The target was a bacterial lipoprotein, possibly a single domain of it: MNRWLKPLAAVAMSAGLLTACATPNASVEIQGEVWFKERIALPPQAVLSVQIQDVSKMDAPAVVLAAFERDDVTTPAPFGFVIPRDQFEAGHTYSVGAKITLDGKLMFINTQSYPIDLGDSAPISVLVQRVGG

The starting nanobody, numbered sequentially along its chain, was: QVQLVESGGGLVQAGGSLRLSCAASGFDFDDNDMHWYRQAPGKEREWVAAIFFLGDTTHYADSVKGRFTISRDNAKNTVYLQMNSLKPEDTAVYYCNVKEVSGSGSYGSYWGQGTQVTVSS

Backbone model:
Amino acid sequence: MNRWLKPLAAVAMSAGLLTACATPNASVEIQGEVWFKERIALPPQAVLSVQIQDVSKMDAPAVVLAAFERDDVTTPAPFGFVIPRDQFEAGHTYSVGAKITLDGKLMFINTQSYPIDLGDSAPISVLVQRVGG
Amino acid sequence: QVQLVESGGGLVQAGGSLRLSCAASGFDFDDNDMHWYRQAPGKEREWVAAIFFLGDTTHYADSVKGRFTISRDNAKNTVYLQMNSLKPEDTAVYYCNVKEVSGSGSYGSYWGQGTQVTVSS
Repeated sequence: MNRWLKPLAAVAMSAGLLTACATPNASVEIQGEVWFKERIALPPQAVLSVQIQDVSKMDAPAVVLAAFERDDVTTPAPFGFVIPRDQFEAGHTYSVGAKITLDGKLMFINTQSYPIDLGDSAPISVLVQRVGG
Repeated sequence: QVQLVESGGGLVQAGGSLRLSCAASGFDFDDNDMHWYRQAPGKEREWVAAIFFLGDTTHYADSVKGRFTISRDNAKNTVYLQMNSLKPEDTAVYYCNVKEVSGSGSYGSYWGQGTQVTVSS
């Protein structure tokens, strides 16, 4: 007589392991505004891109920690990021980058460095300048 | 040279109000963002409020939002911090700050000497 042996391995569902970001003090808030000097309205399909980047390796592409994109841009254009503190490594350099594109063509980009000071929660005023002037 | 001189600090009872002033000179005030910071005894200096020169947009730390108001008077080269509904935890030295974000080639800060605010219970 054959008896059916079924091993029931009840694997507990991976209960959402939100471990590193469980407390409010475990996050860094980075906020500010993007602006340009020209007194113009952007076309509605223009896209603002803002990135928080690890720029520690000069000979490698930046590592993007967070990114934000929007169309229908008016200036000053607000941005905000909430990033888990453990994503920031000691001795690394982090920066805010911003650009505005139209149909994939670069229109504006920041030409000044905007380093992030993790001990300073002040908002960052990011100037973007027109490409090709 | 850049100079920032804070005034208007003092002793006030909880629930009271103070208005801080920061007189600025030595730079183009109209084209620069202005900040207030504070430092309580034994704590790191913390950011409180900002007023950006473009559009006079304002930003506040969560701990002061709705109670403090930053403003500027470009004719007087002066930035203000109106502090209402003061709490004992607002006790600190308050510093005015300007950040160099353009023209100078380096990202640095200039600070005033600070003004003491003491809120008693």

Every structure and outcome described here was predicted by computation at the binding interface, and none was measured.

## Design 1: Y107T+G108T

Y107T+G108T, in the binder's CDR3, left predicted binding unchanged. Y107 had rested against target P115, whereas the smaller threonine hydrogen-bonded to the backbone of target S113. Position 108 made no lasting contact either way, and the salt bridge from binder K99 to target D120 disappeared. Gains and losses may have cancelled, and the starting nanobody remained the parent sequence.

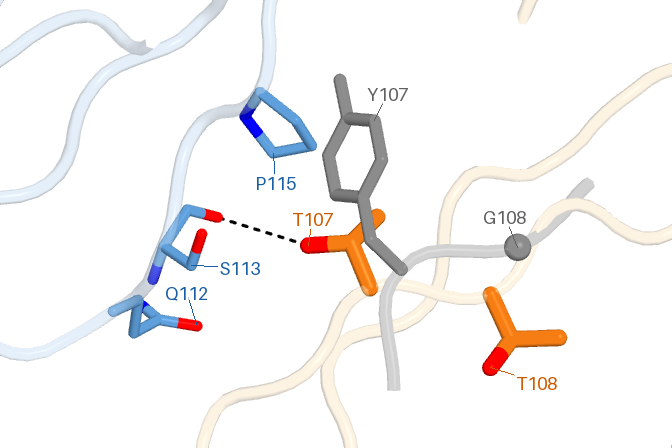
Y107T+G108T near target Q112, S113 and P115, with old side chains in gray, new ones in orange and target residues in blue. Throughout, dashed lines are the polar contacts of just the one model drawn; some don't hold up in repeat predictions, and the text doesn't count them.

## Design 2: V101T+Y107T

With V101T+Y107T in CDR3, predicted affinity increased. V101 had grazed target Q112 and Y114, and T101 grazed target S125 instead. T107 gave up the tyrosine's contact with target P115 and found no steady replacement. These contacts did not explain the gain. Comparison with design 1 pointed toward V101T, but that edit was never tested alone. Both edits entered the parent sequence.

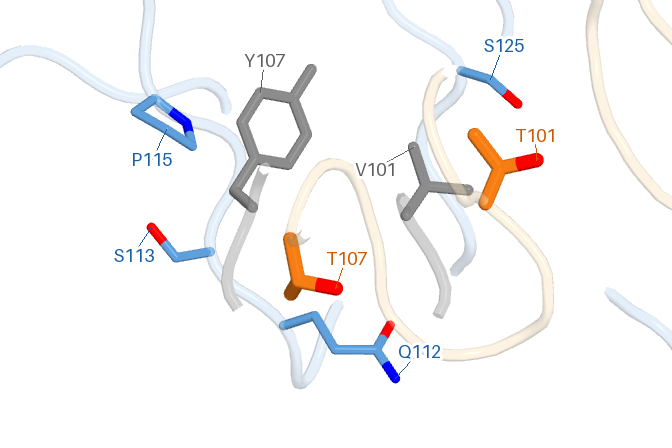
V101T+Y107T with target Q112, S113, P115 and S125.

## Design 3: L54V

The CDR2 edit L54V improved predicted binding and was carried forward. Leucine and valine both lay against target W35 and P76. Valine is shorter and has fewer conformations to give up, so it may have fitted this nonpolar patch more neatly. The gain came despite the loss of a hydrogen bond between binder D33 and target S125.

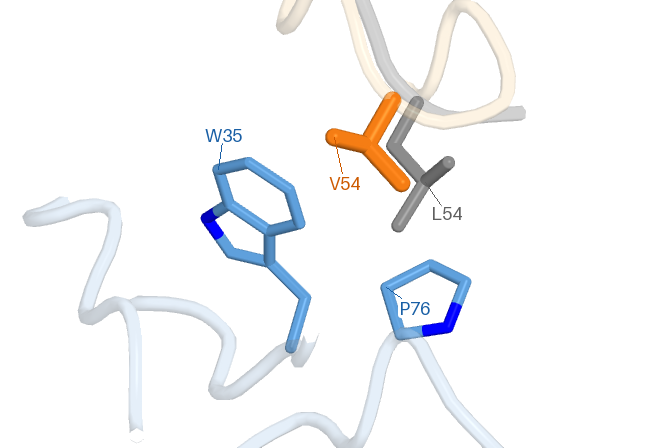
L54V beside target W35 and P76.

## Design 4: S104V+T107V

S104V+T107V made no appreciable difference to predicted binding and was not kept. In CDR3, S104 had brushed target Q112 and S113, while T107 had no settled contact. Neither valine engaged the target. A hydrophobic side chain generally helps only when it has a surface to bury itself against.

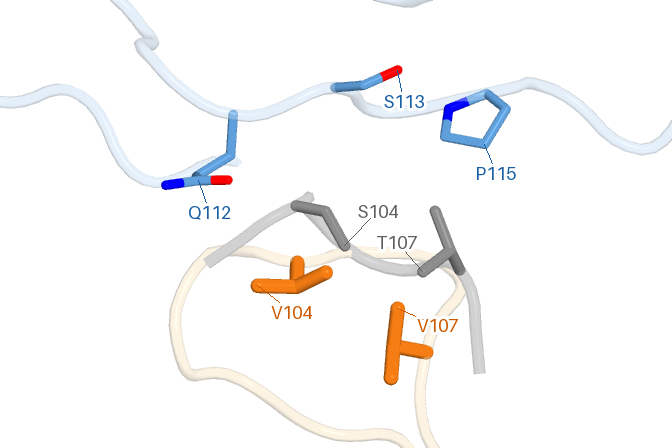
S104V+T107V with target Q112, S113 and P115.

## Design 5: S109Q

After S109Q in CDR3, predicted affinity stayed level, and the parent sequence was retained. Neither the serine nor the longer glutamine held a contact with the target, so the added amide apparently had no partner across the interface.

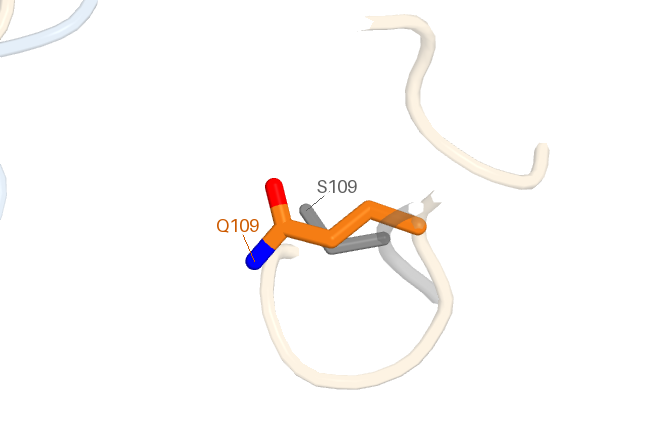
S109Q, with no target residue near enough to be drawn.

## Design 6: F52Y+G103F

F52Y+G103F sharply reduced predicted binding and was discarded. In the parent sequence, F52 of CDR2 sat against target E33, P123, I124 and S125, while G103 of CDR3 only skimmed target Q112. The edited nanobody could not be placed reliably on the target, leaving no new contacts to interpret. An added hydroxyl in a snug site or a bulky ring replacing glycine could each have been responsible.

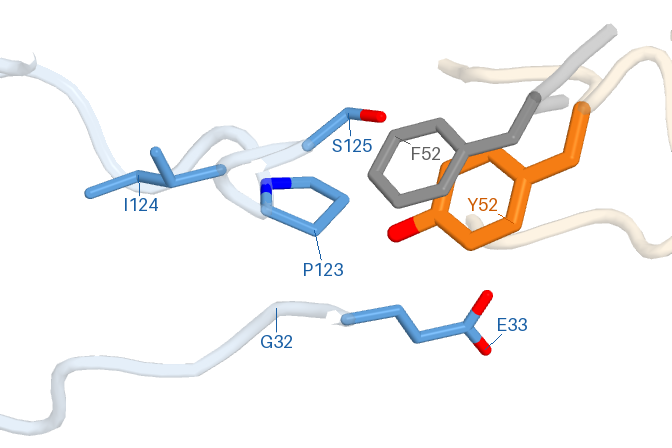
F52Y among target G32, E33, P123, I124 and S125.

## Design 7: G105Q+S106N

The CDR3 pair G105Q+S106N left predicted binding about the same and was not adopted. Position 105 went from faint contact with target Q112 and S113 to S113 alone. Position 106 added target Y114 to its light contacts with S113 and P115. The larger polar side chains thus seemed only to reshuffle marginal contacts.

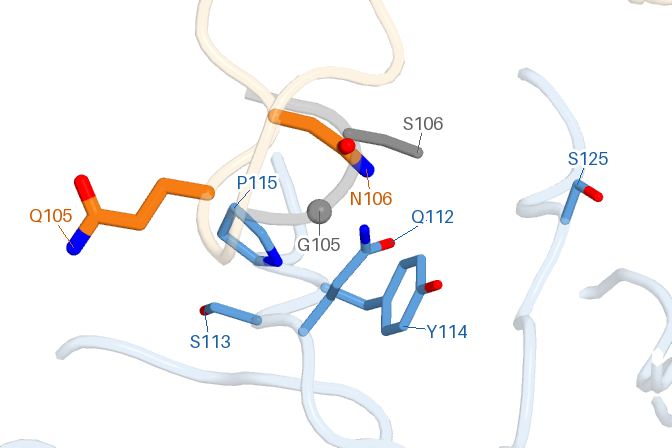
G105Q+S106N with target Q112, S113, Y114, P115 and S125.

## Design 8: H59I

With H59I in CDR2, predicted affinity decreased greatly. H59 had hydrogen-bonded to target E33 and pressed against both E33 and P123. Isoleucine kept only the proline contact, and binder T57 also stopped packing against E33. A hydrocarbon side chain cannot donate a hydrogen bond to a carboxylate, so poorer support for E33 was the likely cause. The parent sequence kept its histidine.

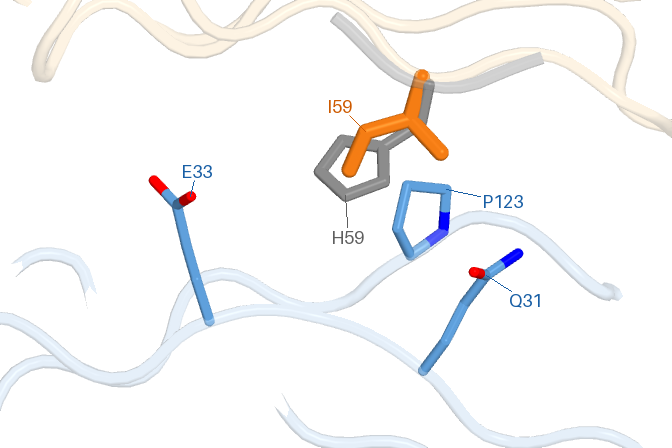
H59I beside target Q31, E33 and P123.

## Design 9: F52G+S104T

F52G+S104T caused a large drop in predicted affinity and was rejected. No dependable bound arrangement emerged. Glycine removed the whole CDR2 ring that had covered target E33 and P123 through S125, whereas threonine added just a methyl group to a CDR3 residue that had hardly reached target Q112 and S113. F52G was the likelier cause, although this design did not separate the two.

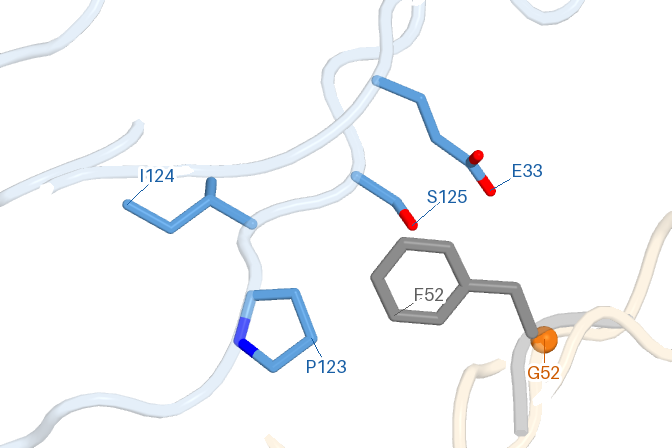
F52G with target E33, P123, I124 and S125.

## Design 10: D28T

D28T, in CDR1, left predicted binding unchanged, and the parent sequence stood. Neither residue made sustained contact with the target, which probably explained why removing a negative charge here mattered so little.

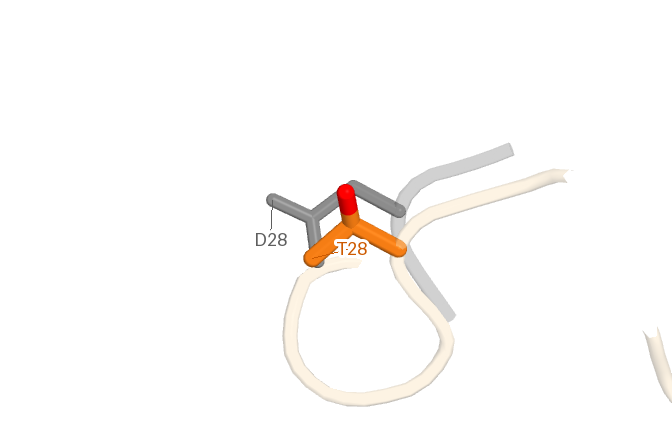
D28T, with no target residue within drawing distance.

## Design 11: D33N+D56N

D33N+D56N increased predicted affinity, and both edits joined the parent sequence. In CDR1, D33 had been only lightly touching target S125, and N33 formed a hydrogen bond to it. Position 56 in CDR2 had no stable contact before or after. The restored bond may have helped, as may shedding negative charge when facing a site that included target E33 and D120. The share due to each edit was unresolved.

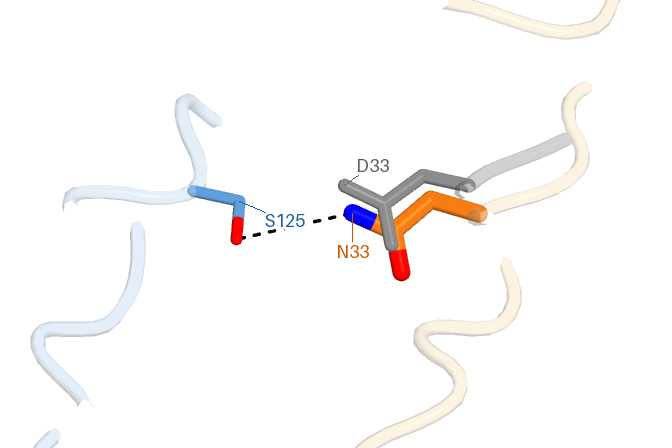
D33N next to target S125.

## Design 12: K99V

K99V reduced predicted binding and was dropped. This CDR3 lysine had formed a salt bridge with target D120, while the short, uncharged valine made no steady contact. Losing the charge pair was a plausible cause. Design 1 had lost the same bridge at no net cost, but it had retained the lysine's charge and gained a hydrogen bond elsewhere.

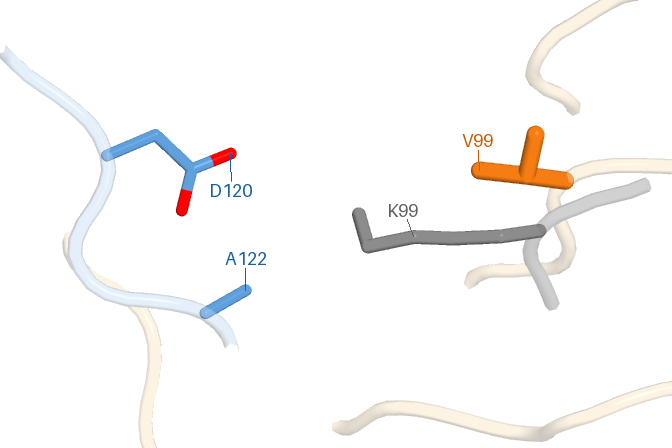
K99V with target D120 and A122.

## Design 13: N33D+S106T

Under N33D+S106T, predicted affinity decreased, so neither edit was kept. Returning to aspartate in CDR1 turned the hydrogen bond with target S125 into a glancing contact. In CDR3, S106 had no steady contact in this parent sequence, and T106 just reached target S113, Y114 and P115. Together with design 11, this suggested a preference for asparagine at 33, though a second edit was present each time.

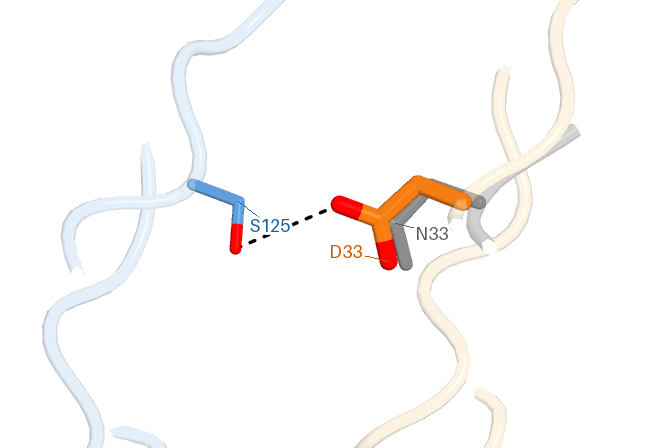
N33D next to target S125.

## Design 14: F52V+F53W

The adjacent CDR2 edits F52V+F53W strongly reduced predicted binding and were set aside. W53 lay against target W35, as F53 had. V52, however, retained only a faint touch on target E33 from the broad footprint of F52. Binder T57 lost its hydrogen bond to E33, and both T57 and H59 ceased packing against it. This suggested that F52 helped seat its neighbours, although the bulkier W53 could also have shifted the loop.

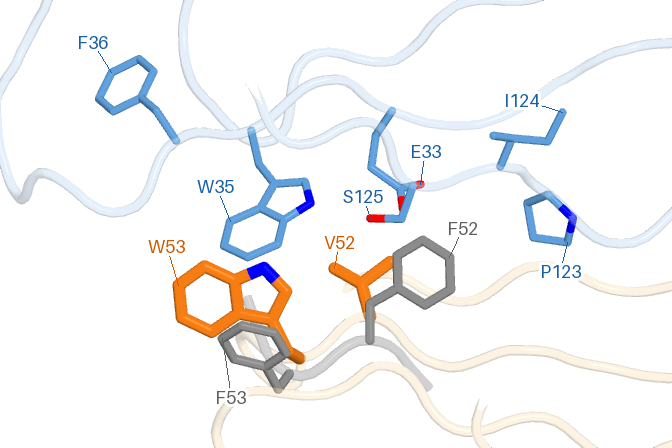
F52V+F53W among target E33, W35, F36, P123, I124 and S125.

## Design 15: F52Q+G105L

With F52Q+G105L, predicted affinity decreased steeply, and the parent sequence stayed in place. Q52 hydrogen-bonded to target E33 and S125 and still lay against E33, but no longer covered P123 and I124. Binder T57 again lost its bond and packing with E33, and H59 its packing there. In CDR3, L105 lost the glycine's slight contacts with target Q112, S113 and Y114. The new hydrogen bonds apparently could not make up for these losses.

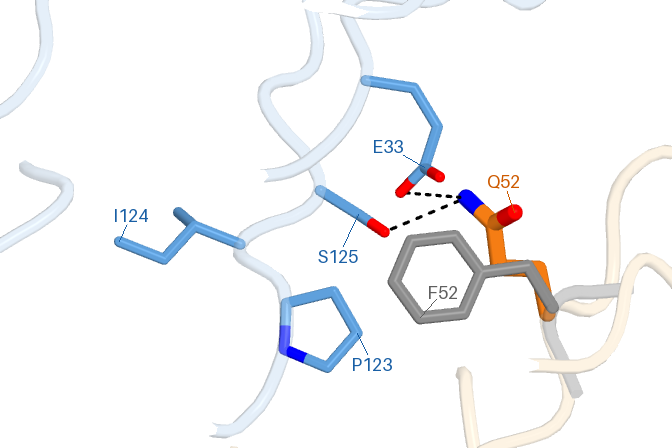
F52Q with target E33, P123, I124 and S125.

## Design 16: N33D+H59M

N33D+H59M reduced predicted binding and was not carried forward. D33 again lacked the hydrogen bond to target S125. M59 settled against target Q31, G32 and P123 but lost the histidine's hold on E33, and binder T57 no longer packed against that glutamate. Either edit could have contributed. The decline was milder than with H59I, perhaps because flexible methionine found other contacts, though the parent sequences differed.

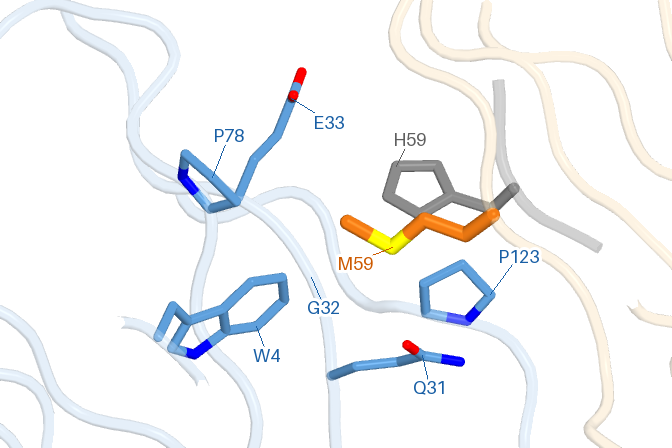
H59M with target W4, Q31, G32, E33, P78 and P123.

## Design 17: S104T

S104T alone left predicted binding unchanged and was not retained. This CDR3 position merely traded a light touch on target Q112 for one on S113. Although tested in a later parent sequence, its neutrality strengthened the case that F52G had caused the large loss in design 9.

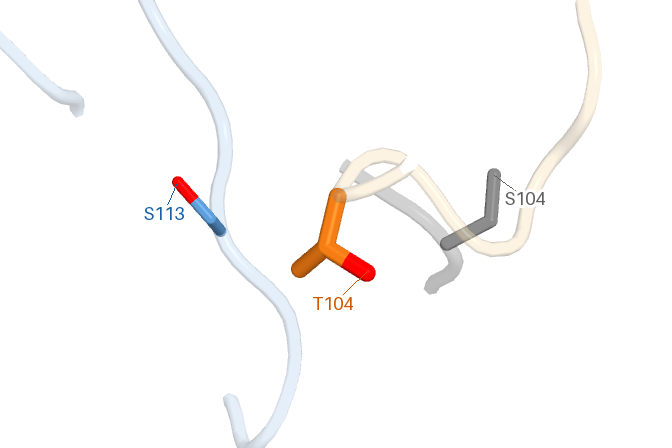
S104T near target S113, with the old binder superimposed on the new pose.

## The final design and what the target favored

The best design carried D33N+L54V+D56N+V101T+Y107T, accumulated in designs 2, 3 and 11. Its predicted binding was greatly improved over the start, and its interface was modelled with confidence.

Its sequence was: QVQLVESGGGLVQAGGSLRLSCAASGFDFDDNNMHWYRQAPGKEREWVAAIFFVGNTTHYADSVKGRFTISRDNAKNTVYLQMNSLKPEDTAVYYCNVKETSGSGSTGSYWGQGTQVTVSS

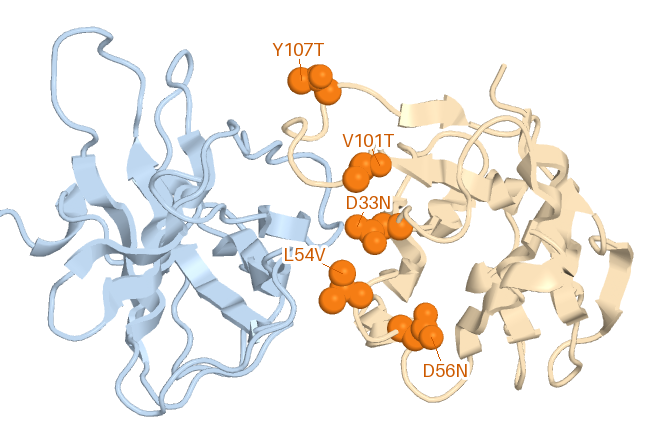
The whole final complex, with the target in pale blue, the binder in pale orange and side chains that differ from the start as orange spheres.

The predictions favored an interface built around CDR2. Phenylalanine at binder position 52 spanned target E33 and P123 through S125, and every design that replaced it fared far worse, although each carried a second edit. Target E33 was best served by hydrogen-bond donors, supplied by binder T57 and H59. Nonpolar side chains suited target W35, with an aromatic ring at binder position 53 and valine preferred over leucine at 54.

Around this core, binder H35, W47 and A50 lay against target P123, with W47 also covering S121 and A122. Target D120 took a hydrogen bond from framework Y37 and a salt bridge from K99, where lysine was favored over valine. A neutral amide at binder position 33 appeared to suit target S125. Binder H35, Y37, W47, A50 and T57 were never edited, so their roles rested on modelled contacts alone, as did a possible repulsion between binder D62 and target E29.

The predictions argued against shrinking F52 or making it polar, putting hydrophobic residues at 59 or 99, and restoring aspartate at 33. They supported keeping T101 with T107, and N56 with N33, as the pairs in which they had helped. Other edits at binder position 28 and across 104 to 109, where contacts were mostly faint or absent, brought no predicted gain.